Client: The target is a repressor protein from unclassified Caudoviricetes.

Target sequence: MGFKERFTQLRKELGLTQEQLAEKLGMGYTRTAISAWEVGRNEPSNSDTVKIAEFFGVSTDYLLGKTDIRNIEDEFKTIYSKEIEGLTEEEIKEALEFYKVIKNRRKKEK

Starting nanobody, numbered sequentially: QVQLVESGGGLVQPGRSLRLSCAASGYISSNSIMAWYRQAPGKQRELVASINGVDITNYADSVKGRFTISRDNGKNTVYLQMNSLKPEDTAVYYCNVPDLDYWGQGTQVTVSS

Computed backbone of the complex, before any changes:
Amino acid sequence: MGFKERFTQLRKELGLTQEQLAEKLGMGYTRTAISAWEVGRNEPSNSDTVKIAEFFGVSTDYLLGKTDIRNIEDEFKTIYSKEIEGLTEEEIKEALEFYKVIKNRRKKEK
Amino acid sequence: QVQLVESGGGLVQPGRSLRLSCAASGYISSNSIMAWYRQAPGKQRELVASINGVDITNYADSVKGRFTISRDNGKNTVYLQMNSLKPEDTAVYYCNVPDLDYWGQGTQVTVSS
């Protein structure tokens, strides 16, 4: 699954038309540009990809098809769902921040 | 196995307000989308409002300016503040997590004079 499929899915999950999405993304975005991305006629720029990822709350890697996991929180939840059962929301947030630190440390060592 | 439980429905007169709540019984990612749908008798289920993990919202045209979706600090509870209620708002209101296809059992809202 690549950008066009994931972009379309994210728009539809929020219930937005292409026109509504263009309006919410703001200046420089038109329904025509969004339509062209969804059918695969055009590719988004790197800056568009970052803005779209931020708008939908997903990673750029997810949006570009490099992973099936939308963000680091979903990764954490998938791996440790049983271990966080019974924890308070504050405890889960602390564990997630710890996980983010460990993941960043591993990237630096490579 | 996340369960969604709606509450806050009831019978009210036109022009009044109601606040619906939907609580998840398990962990929901702060990045998950949560939404309200409604279904009137003999009609198809329709989106009322949705909110994503970075607080981008969407509303059906019929409720814009009257309804407000919000989500609590923990992201496990979503609310629908319904102001200036009209008889055409009468429906069963369902909570939904679209990317996981989770649905609540629904809560009845009846607006009648």

Consultant: All structures and binding effects discussed here are computed predictions, not measurements.

Client: What happens with N31L in the binder's CDR1 and D99E in CDR3?

Consultant: The predicted effect is positive, and this mutant becomes the parent sequence. L31 gives up asparagine's hydrogen bond to target N71 but still packs against it. E99 keeps the salt bridge to target R70 and adds packing there, while its unfavorable acidic neighbor changes from target E13 to D74.

Nearby, binder S29 moves its hydrogen bond from target D74 to E73, binder N76 gains one to target E89, and binder Y27 loses touch with target I84. Closer packing on R70 may help, but neither mutation can take the credit alone.

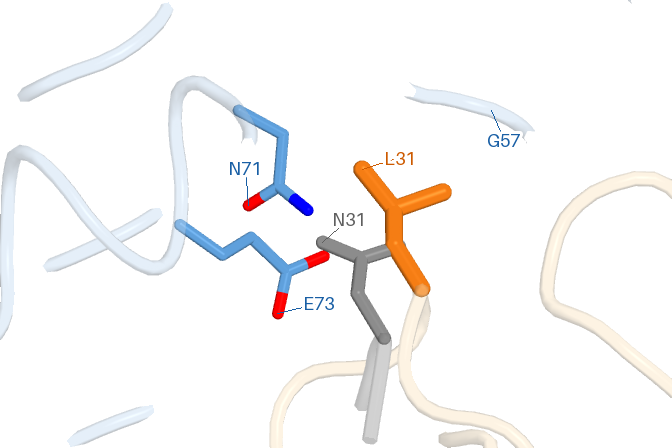
Binder N31L beside target G57, N71 and E73, with the old side chain gray, the new one orange and target residues blue. Throughout, dashed lines are the polar contacts of just the one model drawn; the description keeps to bonds found in a majority of the models.

Client: How about S30R in CDR1 with E99I?

Consultant: Here the predicted effect is strongly negative, with no reliable binding pose. In the parent sequence, S30 hydrogen-bonds to target E73 through both backbone and side chain. Arginine could pair with that acid in principle, but may be too long for the spot. Isoleucine at 99 cannot form the salt bridge to target R70. Either change could be responsible.

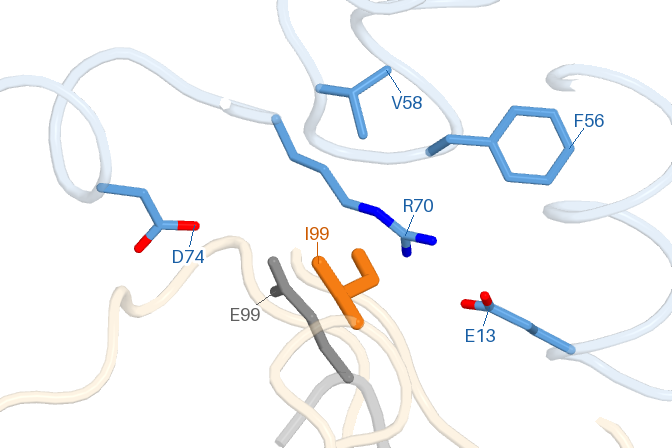
Binder E99I with target E13, F56, V58, R70 and D74.

Client: And I28M and L31R in CDR1, plus N52F in CDR2?

Consultant: They have a large negative predicted effect, and the binder's placement becomes uncertain. I28 has no stable target contact to lose. L31R puts a long, charged side chain where leucine rests on target N71, and N52F replaces a hydrogen bond to the backbone of target F55 with a bulky ring. Crowding is plausible, though I cannot say where.

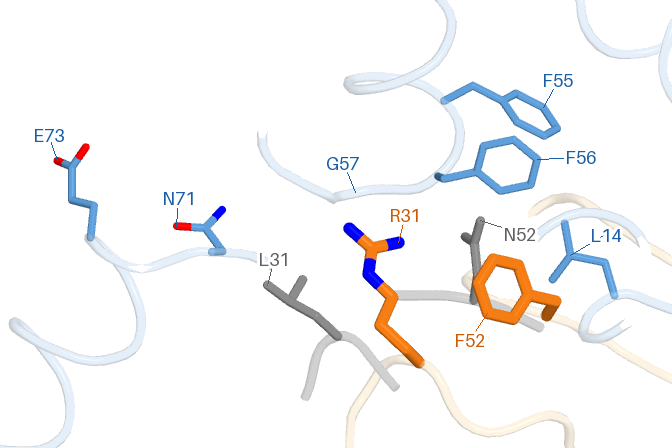
Binder N52F and L31R near target L14, F55, F56, G57, N71 and E73.

Client: What do Y27F in CDR1, and P98E and E99R in CDR3, do?

Consultant: The predicted effect is sharply negative, leaving no dependable model of the complex. Y27 lies against target K77 and I92 and hydrogen-bonds to E73; phenylalanine keeps the ring but lacks the hydroxyl. P98 rests on target E13, so glutamate there would bring two acids together. E99R likewise sets a positive charge opposite target R70, the former salt-bridge partner. Repulsion is a reasonable suspicion.

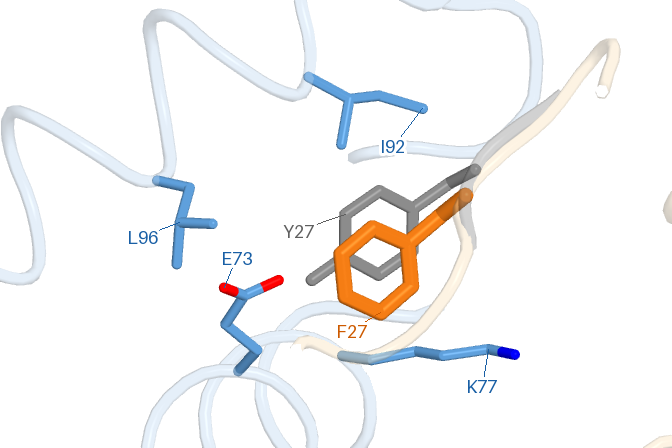
Binder Y27F, overlaid on the parent pose, with target E73, K77, I92 and L96.

Client: What about I33H in CDR1, with S50V and I56L in CDR2?

Consultant: This mutant's predicted effect is strongly negative. I33 packs against target E13 and L14, whereas histidine keeps only L14. V50 still touches target L14 but has no hydroxyl to continue serine's hydrogen bond to its backbone. L56 stays on target F55 and trades L14 for K24. Together they seem to loosen the fit around L14.

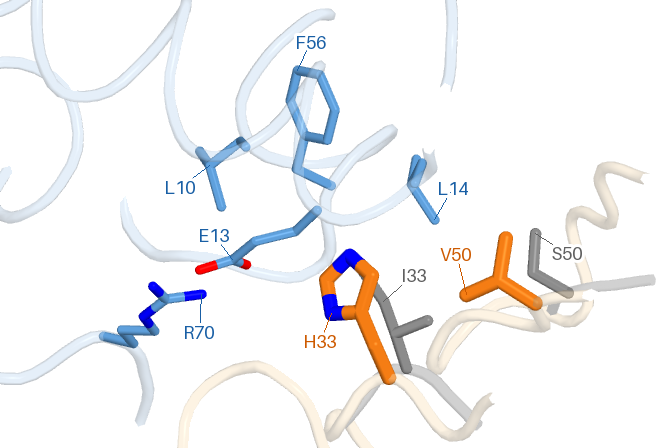
Binder I33H and S50V with target L10, E13, L14, F56 and R70.

Client: And N52L on its own?

Consultant: Its predicted effect is positive, so it joins the parent sequence. Asparagine's hydrogen bond to the backbone of target F55 gives way to leucine packing against target L14 and F56. Binder N76 also loses its hydrogen bond to target E89. Covering this hydrophobic patch with a nonpolar side chain apparently outweighs both losses.

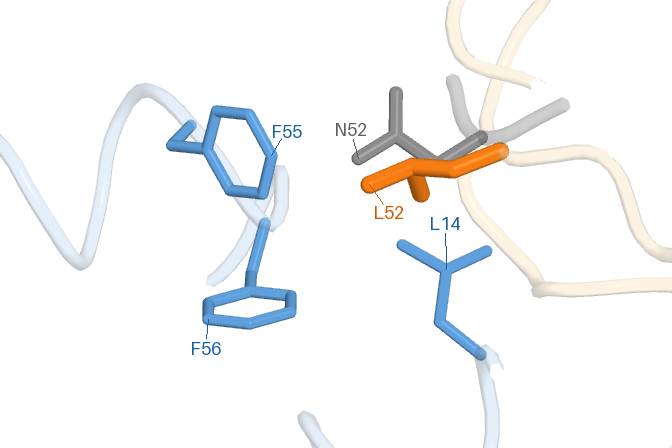
Binder N52L beside target L14, F55 and F56.

Client: How does Y27R with E99D fare?

Consultant: The predicted effect is negative. R27 still packs on target K77 and I92 and gains a salt bridge to E89, but loses tyrosine's hydrogen bonds to E73 and K77. D99 keeps the same contacts as glutamate, including the salt bridge to target R70. That points toward position 27, where a new charge pair may not replace what tyrosine offers, though the shorter acid could also contribute.

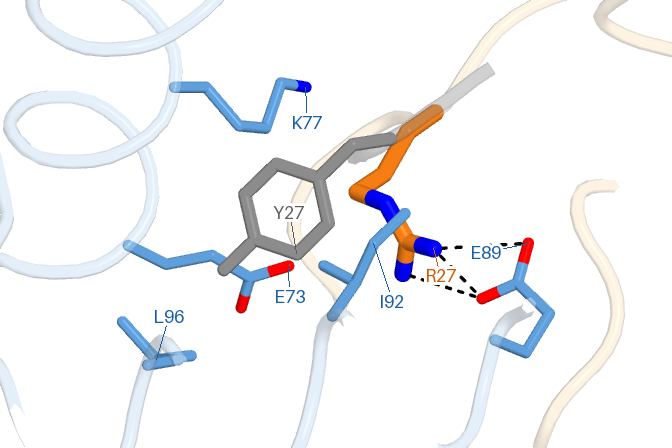
Binder Y27R with target E73, K77, E89, I92 and L96.

Client: What follows from I33M and P98R?

Consultant: A large negative predicted effect, with no trustworthy pose. Both original residues lean on target E13, and I33 also on L14. Arginine might seem a natural partner for E13, but it removes proline's restraint on the loop, while methionine is longer and more flexible than isoleucine. Compact shapes may matter more here than complementary charge.

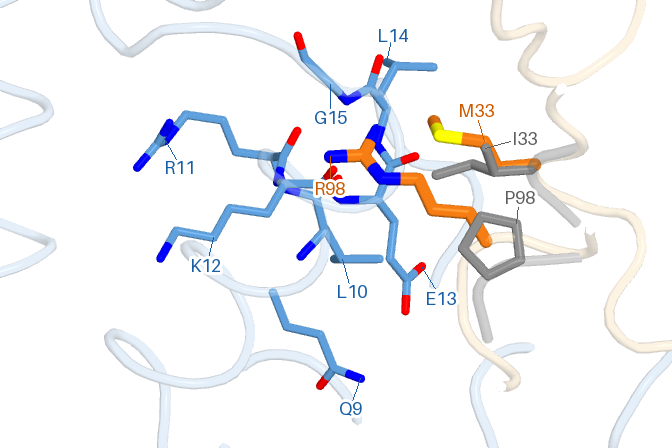
Binder P98R and I33M, overlaid on the parent pose, with target Q9 through G15.

Client: Suppose we take I33L and P98S, with I51V in CDR2?

Consultant: The predicted effect is heavily negative, and the docking is unresolved. I51 only grazes target L14, so valine removes little direct contact. Leucine at 33 branches differently from the isoleucine fitted against target E13 and L14, and serine at 98 is more polar and flexible than proline. Even modest changes may disturb this patch, at least in combination.

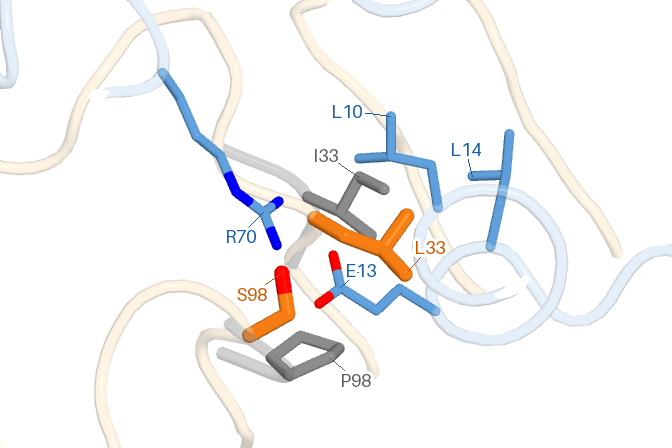
Binder I33L and P98S, overlaid on the parent pose, with target L10, E13, L14 and R70.

Client: What about S29Q in CDR1, with I51V and I56L?

Consultant: No convincing pose emerges, and the predicted effect is strongly negative. S29 sits against target E73 and hydrogen-bonds to it; glutamine can make such bonds too, but needs more room. I56L reshapes the side chain resting on target F55, and I51V trims a marginal contact with L14. Both appeared in earlier unfavorable combinations, but neither is isolated.

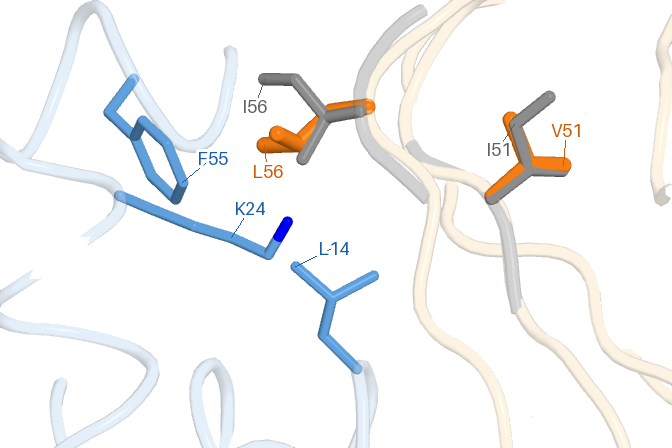
Binder I56L and I51V, overlaid on the parent pose, with target L14, K24 and F55.

Client: And L31Y together with L52I?

Consultant: For this pair the predicted effect is very negative, with the binding arrangement left uncertain. L31 now packs against target N71 and E73, where tyrosine may be too large. L52I keeps the hydrophobicity but moves the branch closer to the backbone, which could spoil the fit against target L14 and F56.

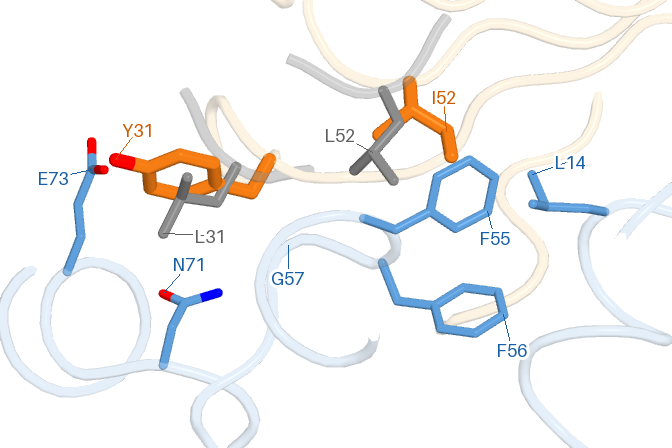
Binder L31Y and L52I with target L14, F55, F56, G57, N71 and E73.

Client: How do I33K, P98N and the CDR2 mutation T57D turn out?

Consultant: Their predicted effect is strongly negative, and the binder has no well-defined placement. Lysine could attract target E13, but also brings charge to the hydrophobic L14, while asparagine removes the proline ring packed on E13. T57 hydrogen-bonds to target K24 through its backbone, so aspartate need not break that bond. Positions 33 and 98 are the likelier culprits.

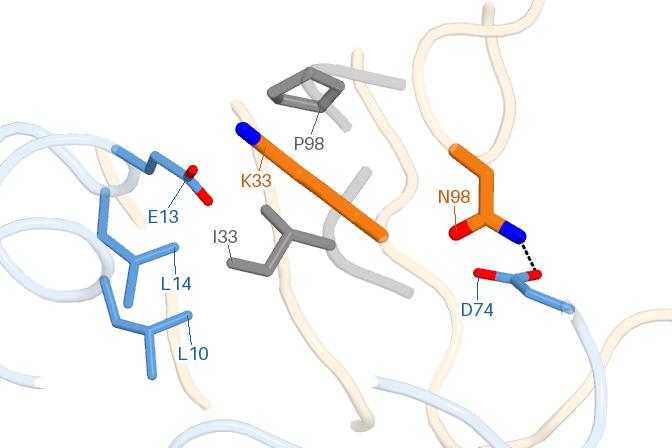
Binder I33K and P98N with target L10, E13, L14 and D74.

Client: What of S50W and N58M in CDR2, along with E99D?

Consultant: I see a large negative predicted effect and no credible pose. S50 hydrogen-bonds to the backbone of target L14, and N58 to that of L14 and G15 while packing on L16. Tryptophan is far bulkier than serine, and methionine cannot reproduce the amide's bonds. D99 retained its salt bridge in an earlier mutant, so the CDR2 changes look more suspect.

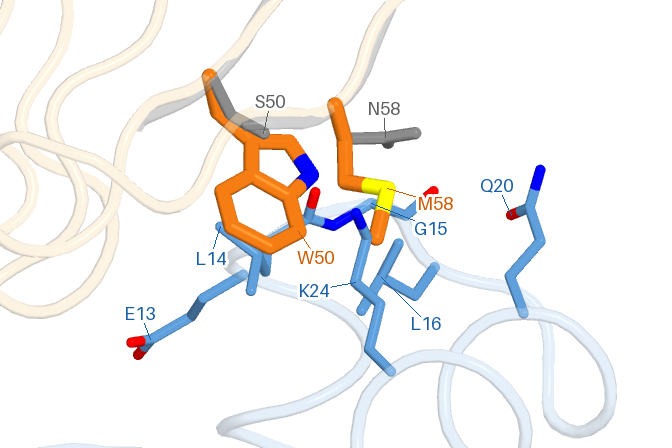
Binder N58M and S50W, overlaid on the parent pose, with target E13, L14, G15, L16, Q20 and K24.

Client: What happens with M34V in CDR1 and D101G in CDR3?

Consultant: The predicted effect is about neutral, and the parent sequence stays as it is. Neither position makes a lasting contact with the target before or after, which probably explains why smaller side chains are tolerated.

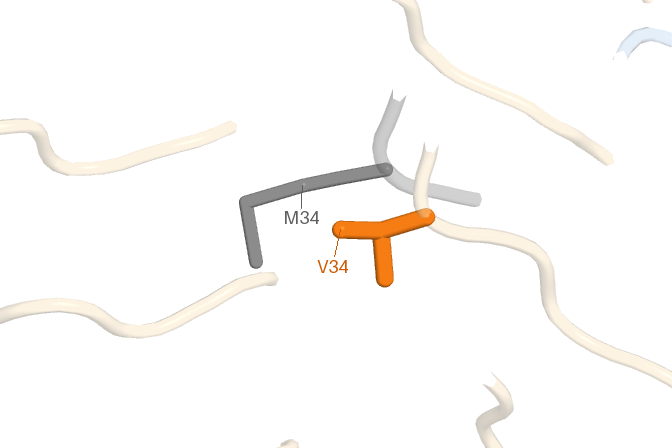
Binder M34V, with no target residue close enough to draw.

Client: And M34V alone?

Consultant: Again the predicted effect is essentially neutral, and it is not adopted. Like methionine, valine makes no steady target contact. The similar result suggests that D101G matters little too.

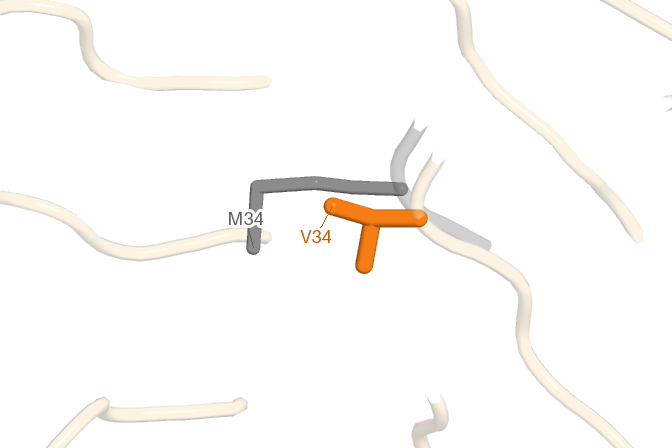
Binder M34V, with no target residue in drawing range.

Client: What about M34V with V54N in CDR2 and L100F in CDR3?

Consultant: This time the predicted effect is positive, and all three enter the parent sequence. Positions 34 and 54 remain without stable target contacts, while F100 just brushes target D74, which leucine did not steadily reach. Since M34V alone is neutral, the gain probably involves V54N, L100F or both. The contacts do not really explain it.

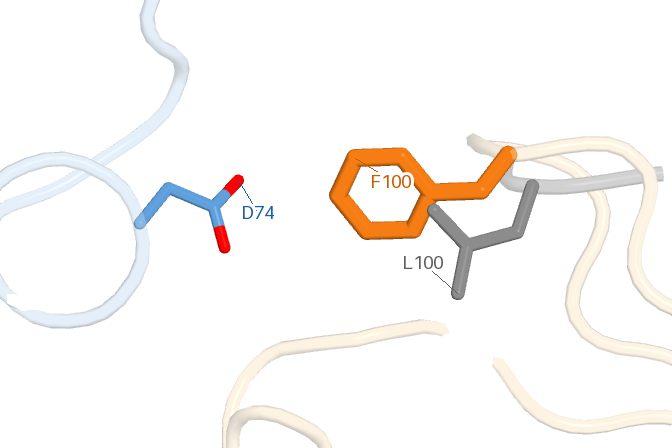
Binder L100F near target D74.

Client: How does I56D do?

Consultant: Its predicted effect is strongly negative. Aspartate packs against target K24 and forms a salt bridge with it, but isoleucine's packing on target F55 disappears. An exposed charge pair competes with water and often adds little, so it seems a poor exchange for hydrophobic contact with that ring.

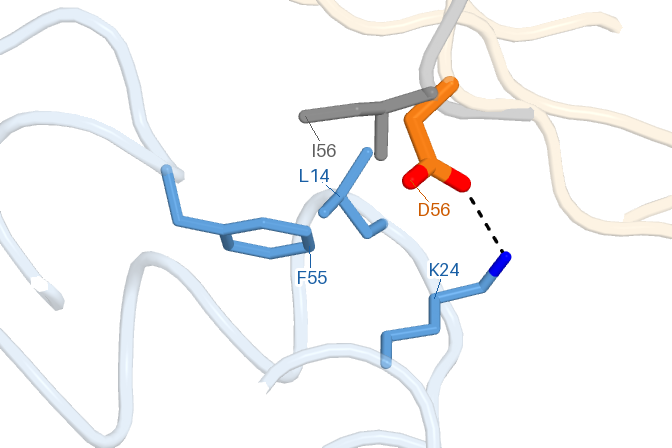
Binder I56D with target L14, K24 and F55.

Client: And N58L?

Consultant: The predicted effect is severely negative, with no reliable pose from this mutation alone. Leucine is close to asparagine in size and might still pack on target L16, but its side chain cannot hydrogen-bond to the backbone of L14 and G15. Those bonds appear to anchor CDR2, which also fits the result for the mutant containing N58M.

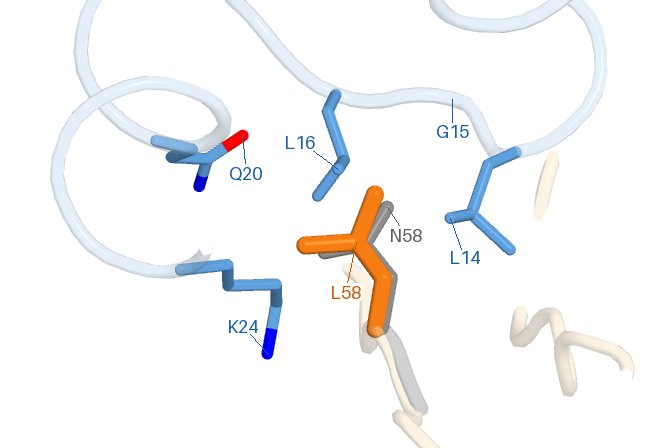
Binder N58L, overlaid on the parent pose, with target L14, G15, L16, Q20 and K24.

Client: Which design is best overall?

Consultant: The one carrying N31L, M34V, N52L, V54N, D99E and L100F. It is predicted to be far better than the start, with a confidently modelled interface.

Final sequence: QVQLVESGGGLVQPGRSLRLSCAASGYISSLSIVAWYRQAPGKQRELVASILGNDITNYADSVKGRFTISRDNGKNTVYLQMNSLKPEDTAVYYCNVPEFDYWGQGTQVTVSS

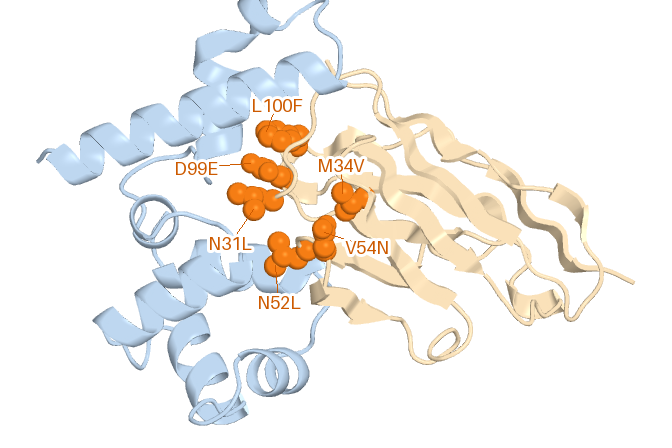
The final complex, with the target pale blue, the binder pale orange and side chains that differ from the start as orange spheres.

Client: So what does this target want from a binder?

Consultant: The predictions favor nonpolar side chains over target L14, F55 and F56, with polar anchors alongside. Single mutations give the clearest evidence: leucine at binder 52, isoleucine at 56 against target F55, and asparagine at 58 to bond to the backbone of target L14 and G15.

Combined mutations give weaker support for the rest. On the binder, they favor a small hydrogen-bonding S50 beside target L14, and compact I33 and P98 against target E13. Around target E73, they favor binder Y27, which also packs on target K77 and I92, serines at 29 and 30, and leucine at 31. Binder position 99 suits an acid facing target R70, while 34 and 101 appear tolerant.

The predictions argue against crowding the small polar positions, removing the hydrogen bonds to the target's backbone at binder 50 and 58, or sacrificing a well-fitted side chain just to gain a salt bridge.